Recognition of a bacterial ACT domain-containing protein by a nanobody

An aspartate in a loop of the target, a bacterial ACT domain-containing protein, was the landmark of this site: a run of residues in the nanobody's CDR2 made backbone hydrogen bonds to it.

Target sequence: MKTTPYMAMMGTSSQRLRFLPGRFQIDHHPTGHVPPVDVDWLVMVRAPDGLTVVRHAEAAPAQAWLALYSGDTAHELEATGMLSALLVPLKDAGISVFVGSTFEADVVLVPEARRDDAVQALRRAGHHVA

Starting nanobody: QVQLVESGGGLVQPGGSLRLSCAASGFALKDYFLYWVRQAPGKGPEWLSHMGVFGLSIKYTDSVKGRFTISRDNAKNTLYLQMNSLKPDDTAVYYCVARDPSYDDLDYWGQGTQVTVSS

Predicted structure:
């Protein structure tokens, strides 16, 4: 009898989250833009609409984001439901997000102005936020 | 207790080299913006070098660019400044500074280490 993926996902539905240090900004560059190598980037995504770079914010960003990291409860790349378990409570709370998955975890950005609301929503969903 | 302690200063001849160390306790350096700052006698502070939290953004003021190198060892929780081709004008007290990226105006400073470059 094989262990079902549903039970494995249910066992990891409560995740340990922490904010990565600092504030972030999200930059968008045109298609073909050379990726910056000398900035403190967190996420880079090349897509048909261009290059998106999440990086540590400059001193006075117009919009600042905070990054929640789920890697303290590392999961396999093929695991399902791990990201949605974070996004559903944030969506239900009306909080905008930006997401970058890593090999064993997720990084979910929320607006700095929504920090306390995001923490509350995630804790009500059964997650631990440090 | 948050603490930064610089070491490695001393007397060196012009053209010589020194490596400064800054050991942190009570917090992890990998989580902070990091700087080296020096203050020569009778002068204001000069911010020499910066390292971003992820260590990818590294910057130097023109007076030390190409001669000084900032680096960090996260396992030892220590920041370094390698100083080569030292000149008498480099004589100063050298400080490491850690700035909490979540609090723009909060800086932690070490007590400083003296570097003297003279023949």
């Amino acid at each position: 009898m094989k262990t079902t993926p549903y039970m494995a996902m249910m066992g990891t539905s409560s995740q340990r989250l922490r904010f990565l240090p600092g504030r972030f900004q999200i930059d968008h560059h045109p298609t073909g833009h050379v990726p910056p190598v000398d900035v403190d980037w967190l996420v880079m995504v090349r897509a048909p609409d261009g290059l998106t770079v999440v990086r540590h914010a400059e001193a006075a960003p117009a919009q600042a984001w905070l990054a929640l990291y789920s890697g303290d409860t590392a999961h396999e790349l093929e695991a399902t439901g791990m990201l949605s378990a974070l996004l559903v409570p944030l969506k239900d709370a009306g909080i905008s997000v930006f997401v970058g998955s890593t090999f064993e975890a997720d990084v979910v950005l929320v607006p700095e102005a929504r920090r306390d609301d995001a923490v509350q929503a995630l804790r009500r969903a059964g997650h631990h936020v440090a | 207790q948050v603490q930064l302690v610089e070491s490695g200063g001393g007397l060196v001849q012009p053209g010589g080299s020194l490596r400064l160390s800054c050991a942190a306790s009570g917090f992890a350096l990998k989580d902070y913006f990091l700087y080296w700052v020096r203050q020569a006698p009778g002068k204001g502070p000069e911010w020499l070098s910066h390292m971003g939290v992820f260590g990818l953004s590294i910057k130097y003021t023109d007076s030390v660019k190409g001669r000084f190198t900032i680096s960090r060892d996260n396992a030892k929780n220590t920041l370094y400044l390698q100083m080569n081709s030292l000149k008498p004008d480099d004589t100063a007290v050298y400080y490491c500074v850690a700035r909490d990226p979540s609090y723009d105006d909060l800086d932690y400073w070490g007590q400083g280490t003296q570097v003297t470059v003279s023949s």

All structures were computed rather than measured, and every statement about binding is a prediction drawn from a modeled interface. Numbering is sequential along each chain and follows no antibody scheme. Each step mutated the baseline, the best design up to that point.

Step 1. Per the model, Gly52Phe probably lowered affinity for the target. This CDR2 glycine had only grazed the target's Asp40, and with phenylalanine there the binder could not be placed reliably. The loop may have needed glycine's small size or backbone freedom.

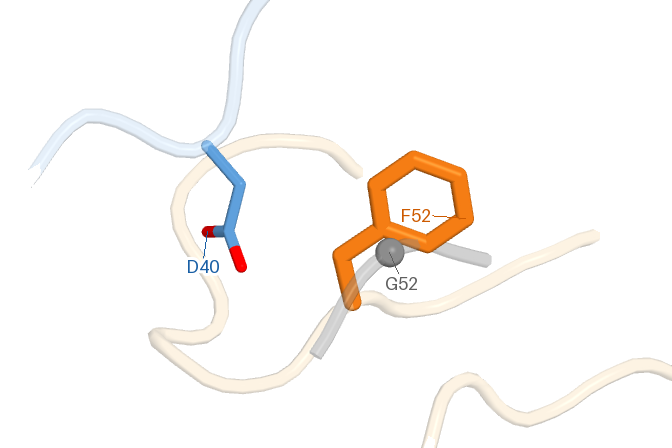
Gly52Phe beside target Asp40, with the old side chain gray, the new one orange and target residues blue. Here and below, any dashes link polar atoms that lie close in one sampled model; a bond that most other predictions lack is treated as absent in the text.

Step 2. With Gly52Leu introduced, predicted affinity fell sharply. No dependable pose emerged beside target Asp40. Because leucine fared worse than the larger phenylalanine, bulk alone did not explain the losses at this position.

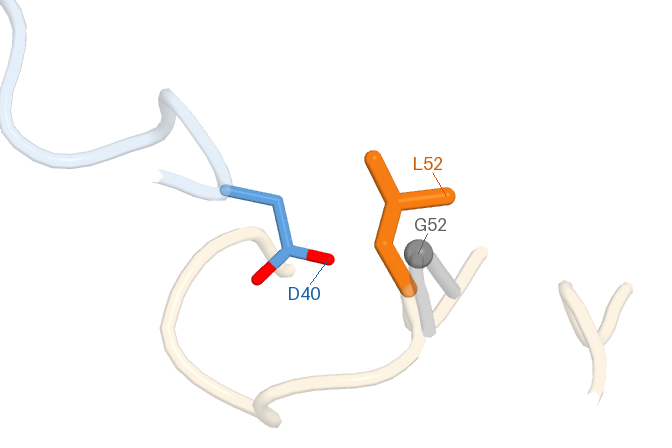
Gly52Leu beside target Asp40.

Step 3. With Asp31Glu+Ser57Pro in place, the modeled binder appeared to underperform the baseline. Asp31 in CDR1 had rested against target Pro21, while Ser57 in CDR2 had touched target Val39 and made a backbone hydrogen bond to Asp40. Proline lacks an amide hydrogen and may have disturbed that pairing, but the pose was uncertain and neither mutation was isolated.

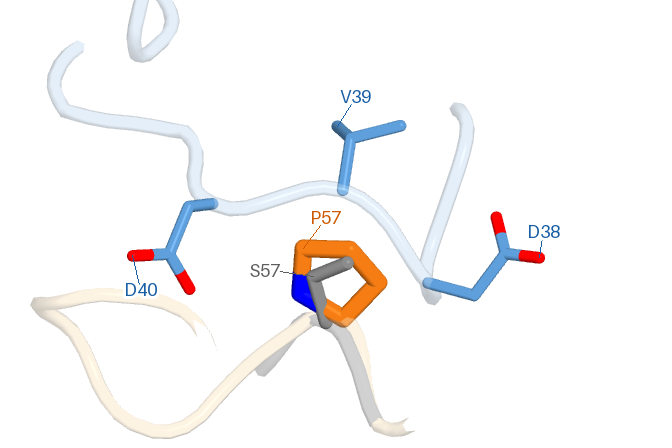
Ser57Pro, overlaid on the earlier pose, with target Asp38, Val39 and Asp40.

Step 4. Given Val53Ile+Ser102Tyr, the model expected improved binding. In CDR2, Ile53 kept valine's contacts with target Asp40 and His56 and also reached Pro21. In CDR3, where serine had merely brushed target Gly22, Tyr102 lay against Pro21 and Gly22 and hydrogen-bonded to the backbone of Leu20 and Gly22. Either larger side chain may have helped by covering this loop, and both entered the baseline.

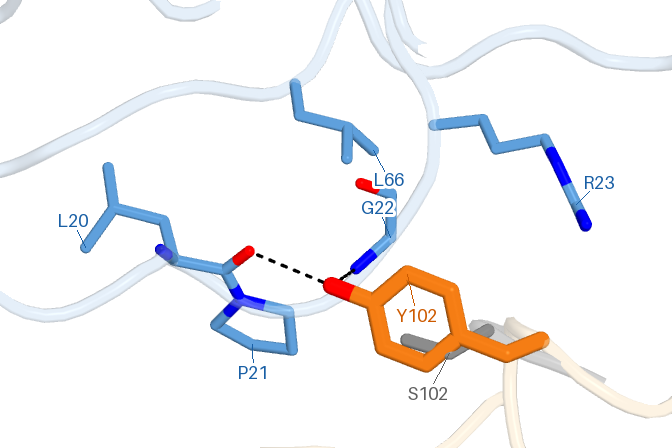
Ser102Tyr with target Leu20, Pro21, Gly22 and Arg23.

Step 5. Against the target, the Ile53Glu+Tyr102Glu form was predicted to perform far worse than the baseline. Both replaced residues had covered target Pro21, and no credible complex remained. Carboxylates probably suited that nonpolar ring poorly, and Glu53 may also have been repelled by target Asp40.

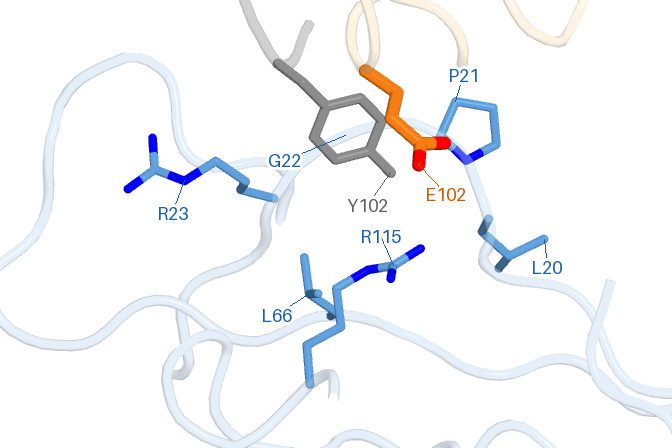
Tyr102Glu with target Leu20, Pro21, Gly22 and Arg23.

Step 6. According to the model, Phe54Trp+Tyr102Glu probably weakened binding. Phe54 in CDR2 had nestled among target Phe24, Asp40, Trp41, Leu42 and His56. Tryptophan retained only Asp40 and His56, suggesting a poorer fit to this largely hydrophobic pocket. Glu102 gave up tyrosine's contacts and scarcely reached target Arg23, while the binder's Pro101 lost target Pro21.

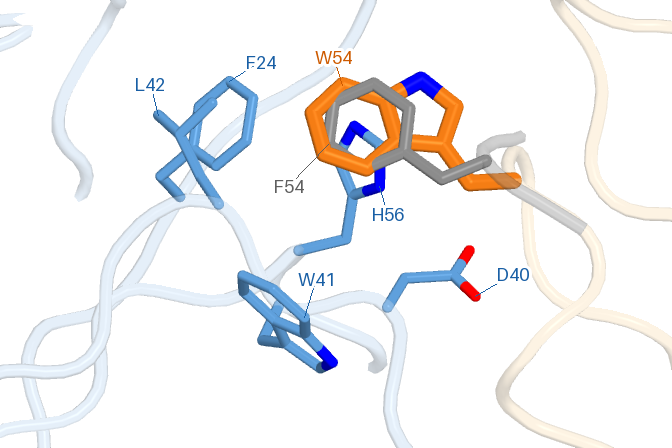
Phe54Trp among target Phe24, Asp40, Trp41, Leu42 and His56.

Step 7. Once Phe54Met+Tyr102Glu was introduced, computed affinity dropped steeply, and the binder had no well-defined placement. Since Glu102 was shared with the previous step, methionine seemed a poorer occupant of the target's pocket than tryptophan, perhaps for want of a flat, rigid ring.

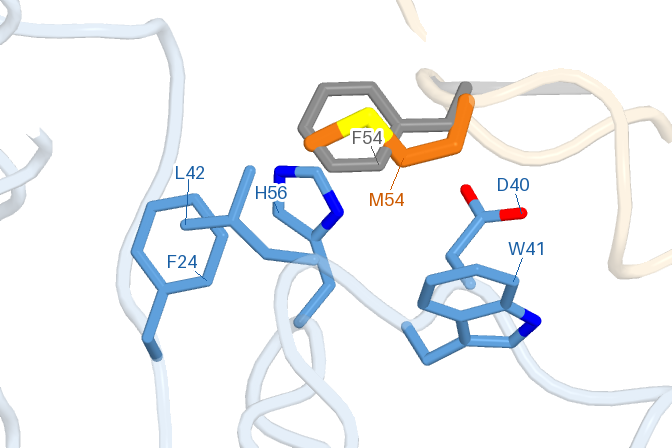
Phe54Met among target Phe24, Trp41, Leu42 and His56.

Step 8. With Ile53Phe in place, the binder was predicted to fall far short of the baseline. Isoleucine had fitted against target Pro21 and His56, whereas phenylalanine yielded no trustworthy pose. Both are hydrophobic, so shape was the likelier difficulty.

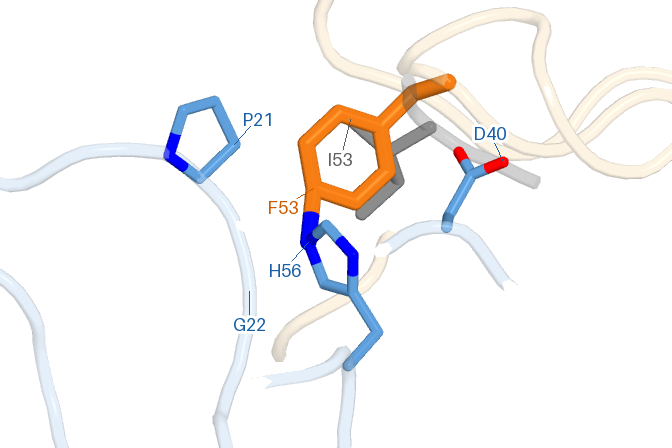
Ile53Phe with target Pro21, Gly22, Asp40 and His56.

Step 9. Given Phe54Asn+Ser57Gly, the model expected greatly diminished binding and left the pose unresolved. The mutations removed both the ring that had met target Phe24 and Leu42 and the side chain beside Val39. Lost packing, a looser CDR2 or both could have been responsible.

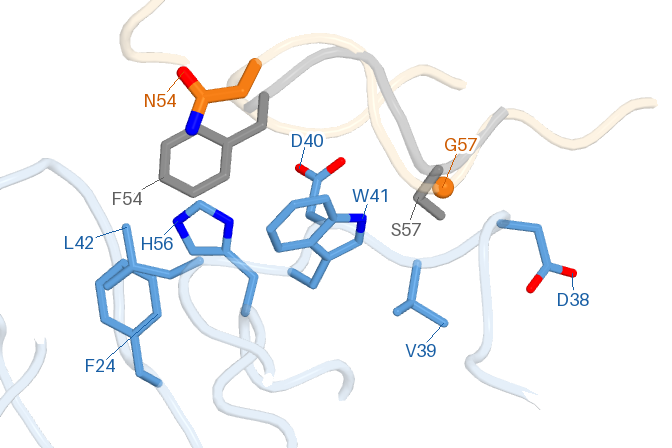
Phe54Asn+Ser57Gly, overlaid on the earlier pose, with target Phe24, Val39, Asp40 and Leu42.

Step 10. The Asp31Met form performed much worse than the baseline in the prediction. The binder's aspartate had contacted only target Pro21, yet its replacement left no convincing complex. That modest contact did not explain so large a loss.

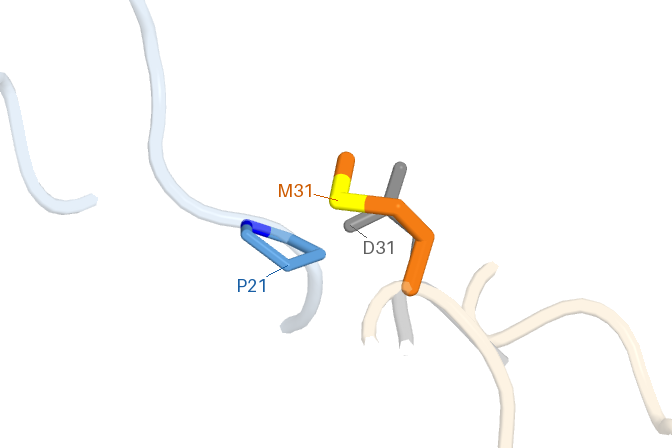
Asp31Met beside target Pro21.

Step 11. Per the model, Ser57Tyr probably reduced affinity. Tyrosine spread over target Asp38, Val39 and Asp40, and the binder's Phe33 gained target His56. However, binder positions 57 and 54 both lost their backbone hydrogen bonds to Asp40, and Phe54 slipped away from target Asp40 and Trp41. The added surface apparently did not repay the disturbance to CDR2.

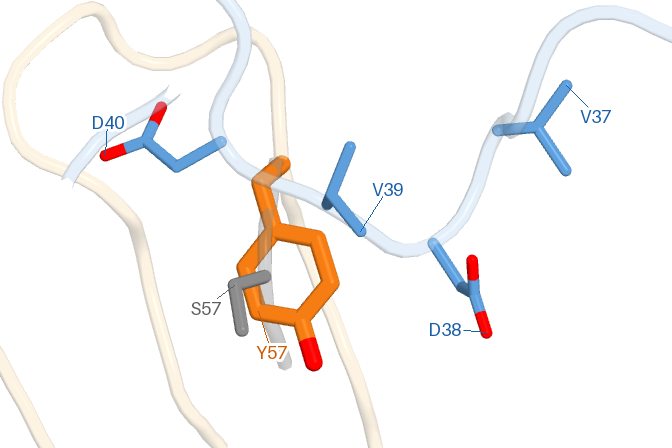
Ser57Tyr with target Val37, Asp38, Val39 and Asp40.

Step 12. With Phe54Arg+Leu56Asp introduced, predicted affinity plunged. The binder's Phe54 and Leu56 had both leaned on target Asp40 and Trp41, and the charged variant could not be positioned with confidence. Burying charges against this mostly nonpolar patch was presumably costly.

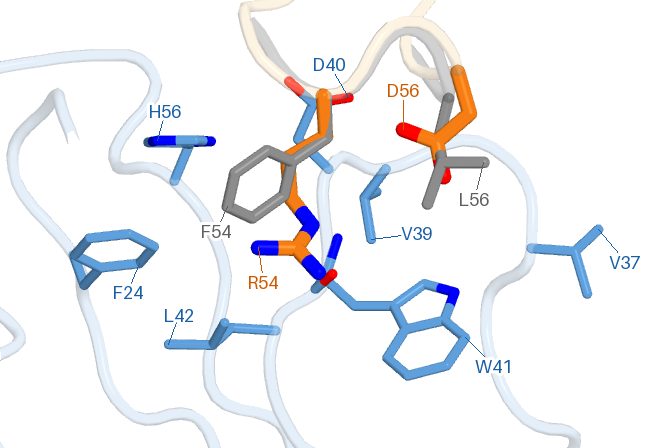
Phe54Arg+Leu56Asp, overlaid on the earlier pose, with target Phe24, Asp40, Trp41 and Leu42.

Step 13. With His50Tyr+Asp107Lys in place, the modeled binder appeared to outbind the baseline. Neither original residue had engaged the target steadily. Tyr50 in CDR2 now lay against target Glu58 and hydrogen-bonded to it, as suits a hydroxyl near a carboxylate. The binder's Phe33 also met Glu58, and its Arg99 bonded to that residue's backbone. Lys107 in CDR3 made no lasting contact, though its charge may have suited this acidic site. Both mutations were carried forward, their contributions unseparated.

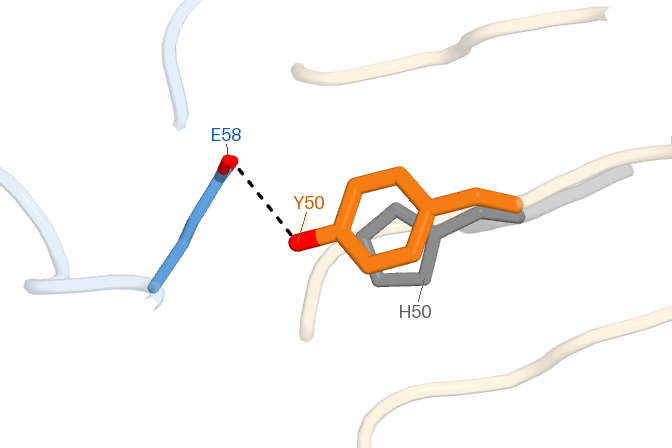
His50Tyr beside target Glu58.

Step 14. Given Pro101Gly, the model expected diminished binding. This CDR3 proline had sat against target Pro21, while glycine only skimmed Gly22 and Arg23. Removing the ring probably cost both packing and loop rigidity.

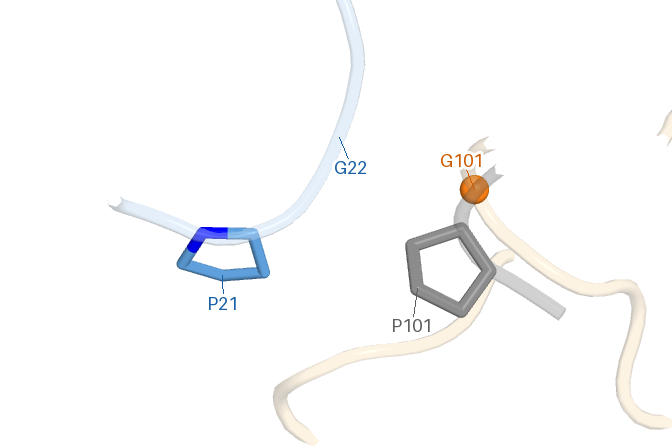
Pro101Gly with target Pro21 and Gly22.

Step 15. Against the target, the Ile53His form was computed to fare far worse than the baseline. Isoleucine's fit against target Pro21 and His56 gave way to an uncertain pose. As with phenylalanine, a ring seemed ill suited to a space that had accepted compact, branched side chains.

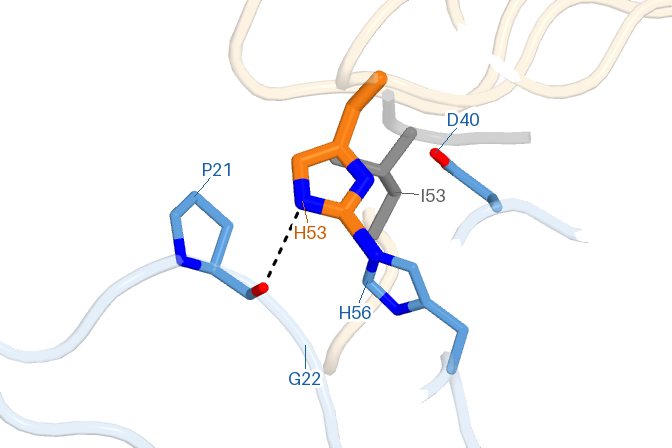
Ile53His with target Pro21, Gly22, Asp40 and His56.

Step 16. By the model's account, Phe54Lys+Tyr102Thr probably lowered affinity greatly, and no reliable complex was found. Lysine replaced the pocket's aromatic occupant with a charge, and threonine was likely too short to cover target Pro21, Gly22 and Arg23 as tyrosine had. Either change could have accounted for the result.

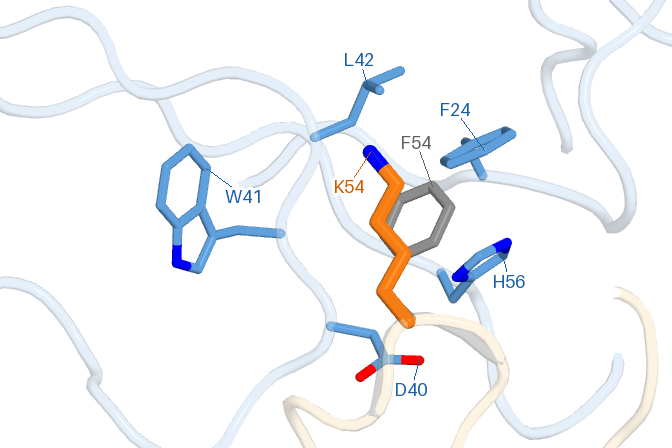
Phe54Lys, overlaid on the earlier pose, among target Phe24, Trp41, Leu42 and His56.

Step 17. With Asp104Tyr introduced, predicted affinity rose. This CDR3 aspartate had formed a salt bridge with target Arg23. Tyrosine instead lay across target Arg23, Ala57, Glu58, Ala59 and Ala60 and hydrogen-bonded to the Ala57 backbone. Broad packing with a polar anchor apparently outweighed the ion pair, and the mutation joined the baseline.

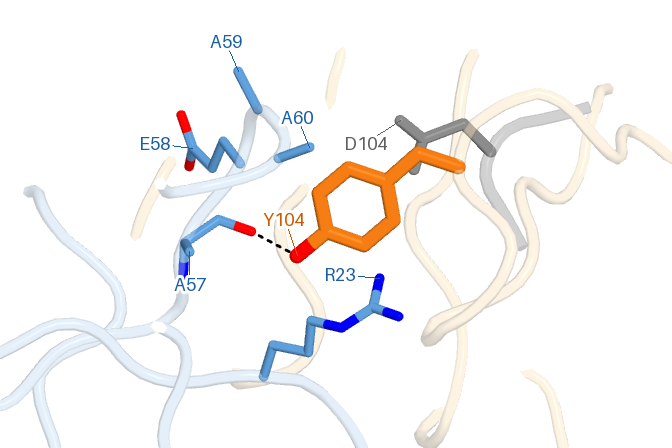
Asp104Tyr with target Arg23, Ala57, Glu58, Ala59 and Ala60.

Step 18. With Ser57Asp+Pro101Val in place, the modeled binder appeared to trail the baseline by a wide margin. The binder's Ser57 had by now acquired a hydrogen bond to target Glu58. Aspartate kept the Val39 and Asp40 contacts but set a like charge beside Glu58, a probable repulsion. Val101 met target Pro21 and Gly22, where proline's contact had become faint, but the binder's Tyr104 lost its packing against target Arg23 and Ala57. The effects could not be separated.

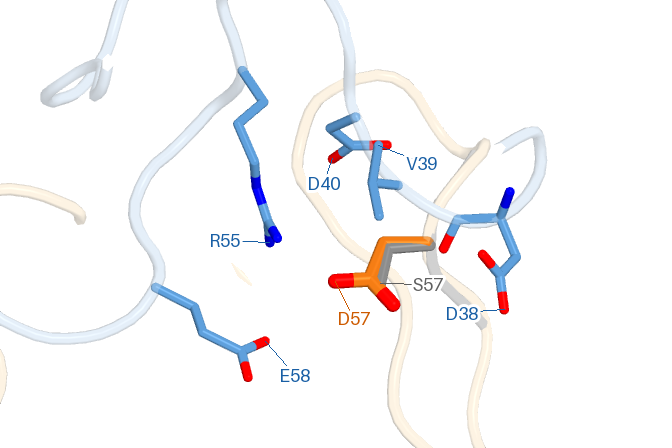
Ser57Asp with target Val39, Asp40, Arg55 and Glu58.

The best design came from step 17 and carried Val53Ile+Ser102Tyr, His50Tyr+Asp107Lys and Asp104Tyr. It was predicted to bind far better than the starting nanobody, with a confidently modeled interface.

Final nanobody: QVQLVESGGGLVQPGGSLRLSCAASGFALKDYFLYWVRQAPGKGPEWLSYMGIFGLSIKYTDSVKGRFTISRDNAKNTLYLQMNSLKPDDTAVYYCVARDPYYYDLKYWGQGTQVTVSS

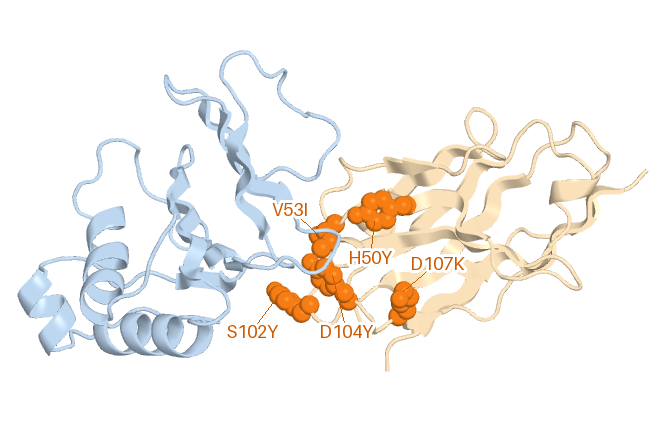
The final complex, with the target pale blue, the binder pale orange and the side chains that differ from the start as orange spheres.

For this target, the predictions favored a CDR2 whose residues 53 to 57 made backbone hydrogen bonds to target Asp40. That loop fared best with glycine at 52, a compact branched hydrophobe at 53, phenylalanine in the pocket at 54, leucine at 56 against target Trp41, and a small, neutral serine at 57. Around this core, the favored design set tyrosines where they could both pack and hydrogen-bond: position 50 at target Glu58, 102 at target Gly22 and Arg23, and 104 across target Arg23 and Ala57 to Ala60. The binder's Phe33, Arg99 and a salt-bridging Lys59 also gathered around Glu58, and its Asp31 and Pro101 were best retained.

The predictions disfavored bulky residues at binder positions 52 and 57 and rings at 53. They also went against every variant that replaced Phe54 or put an acid at 53, 56, 57 or 102, although those mutations were seen only in pairs.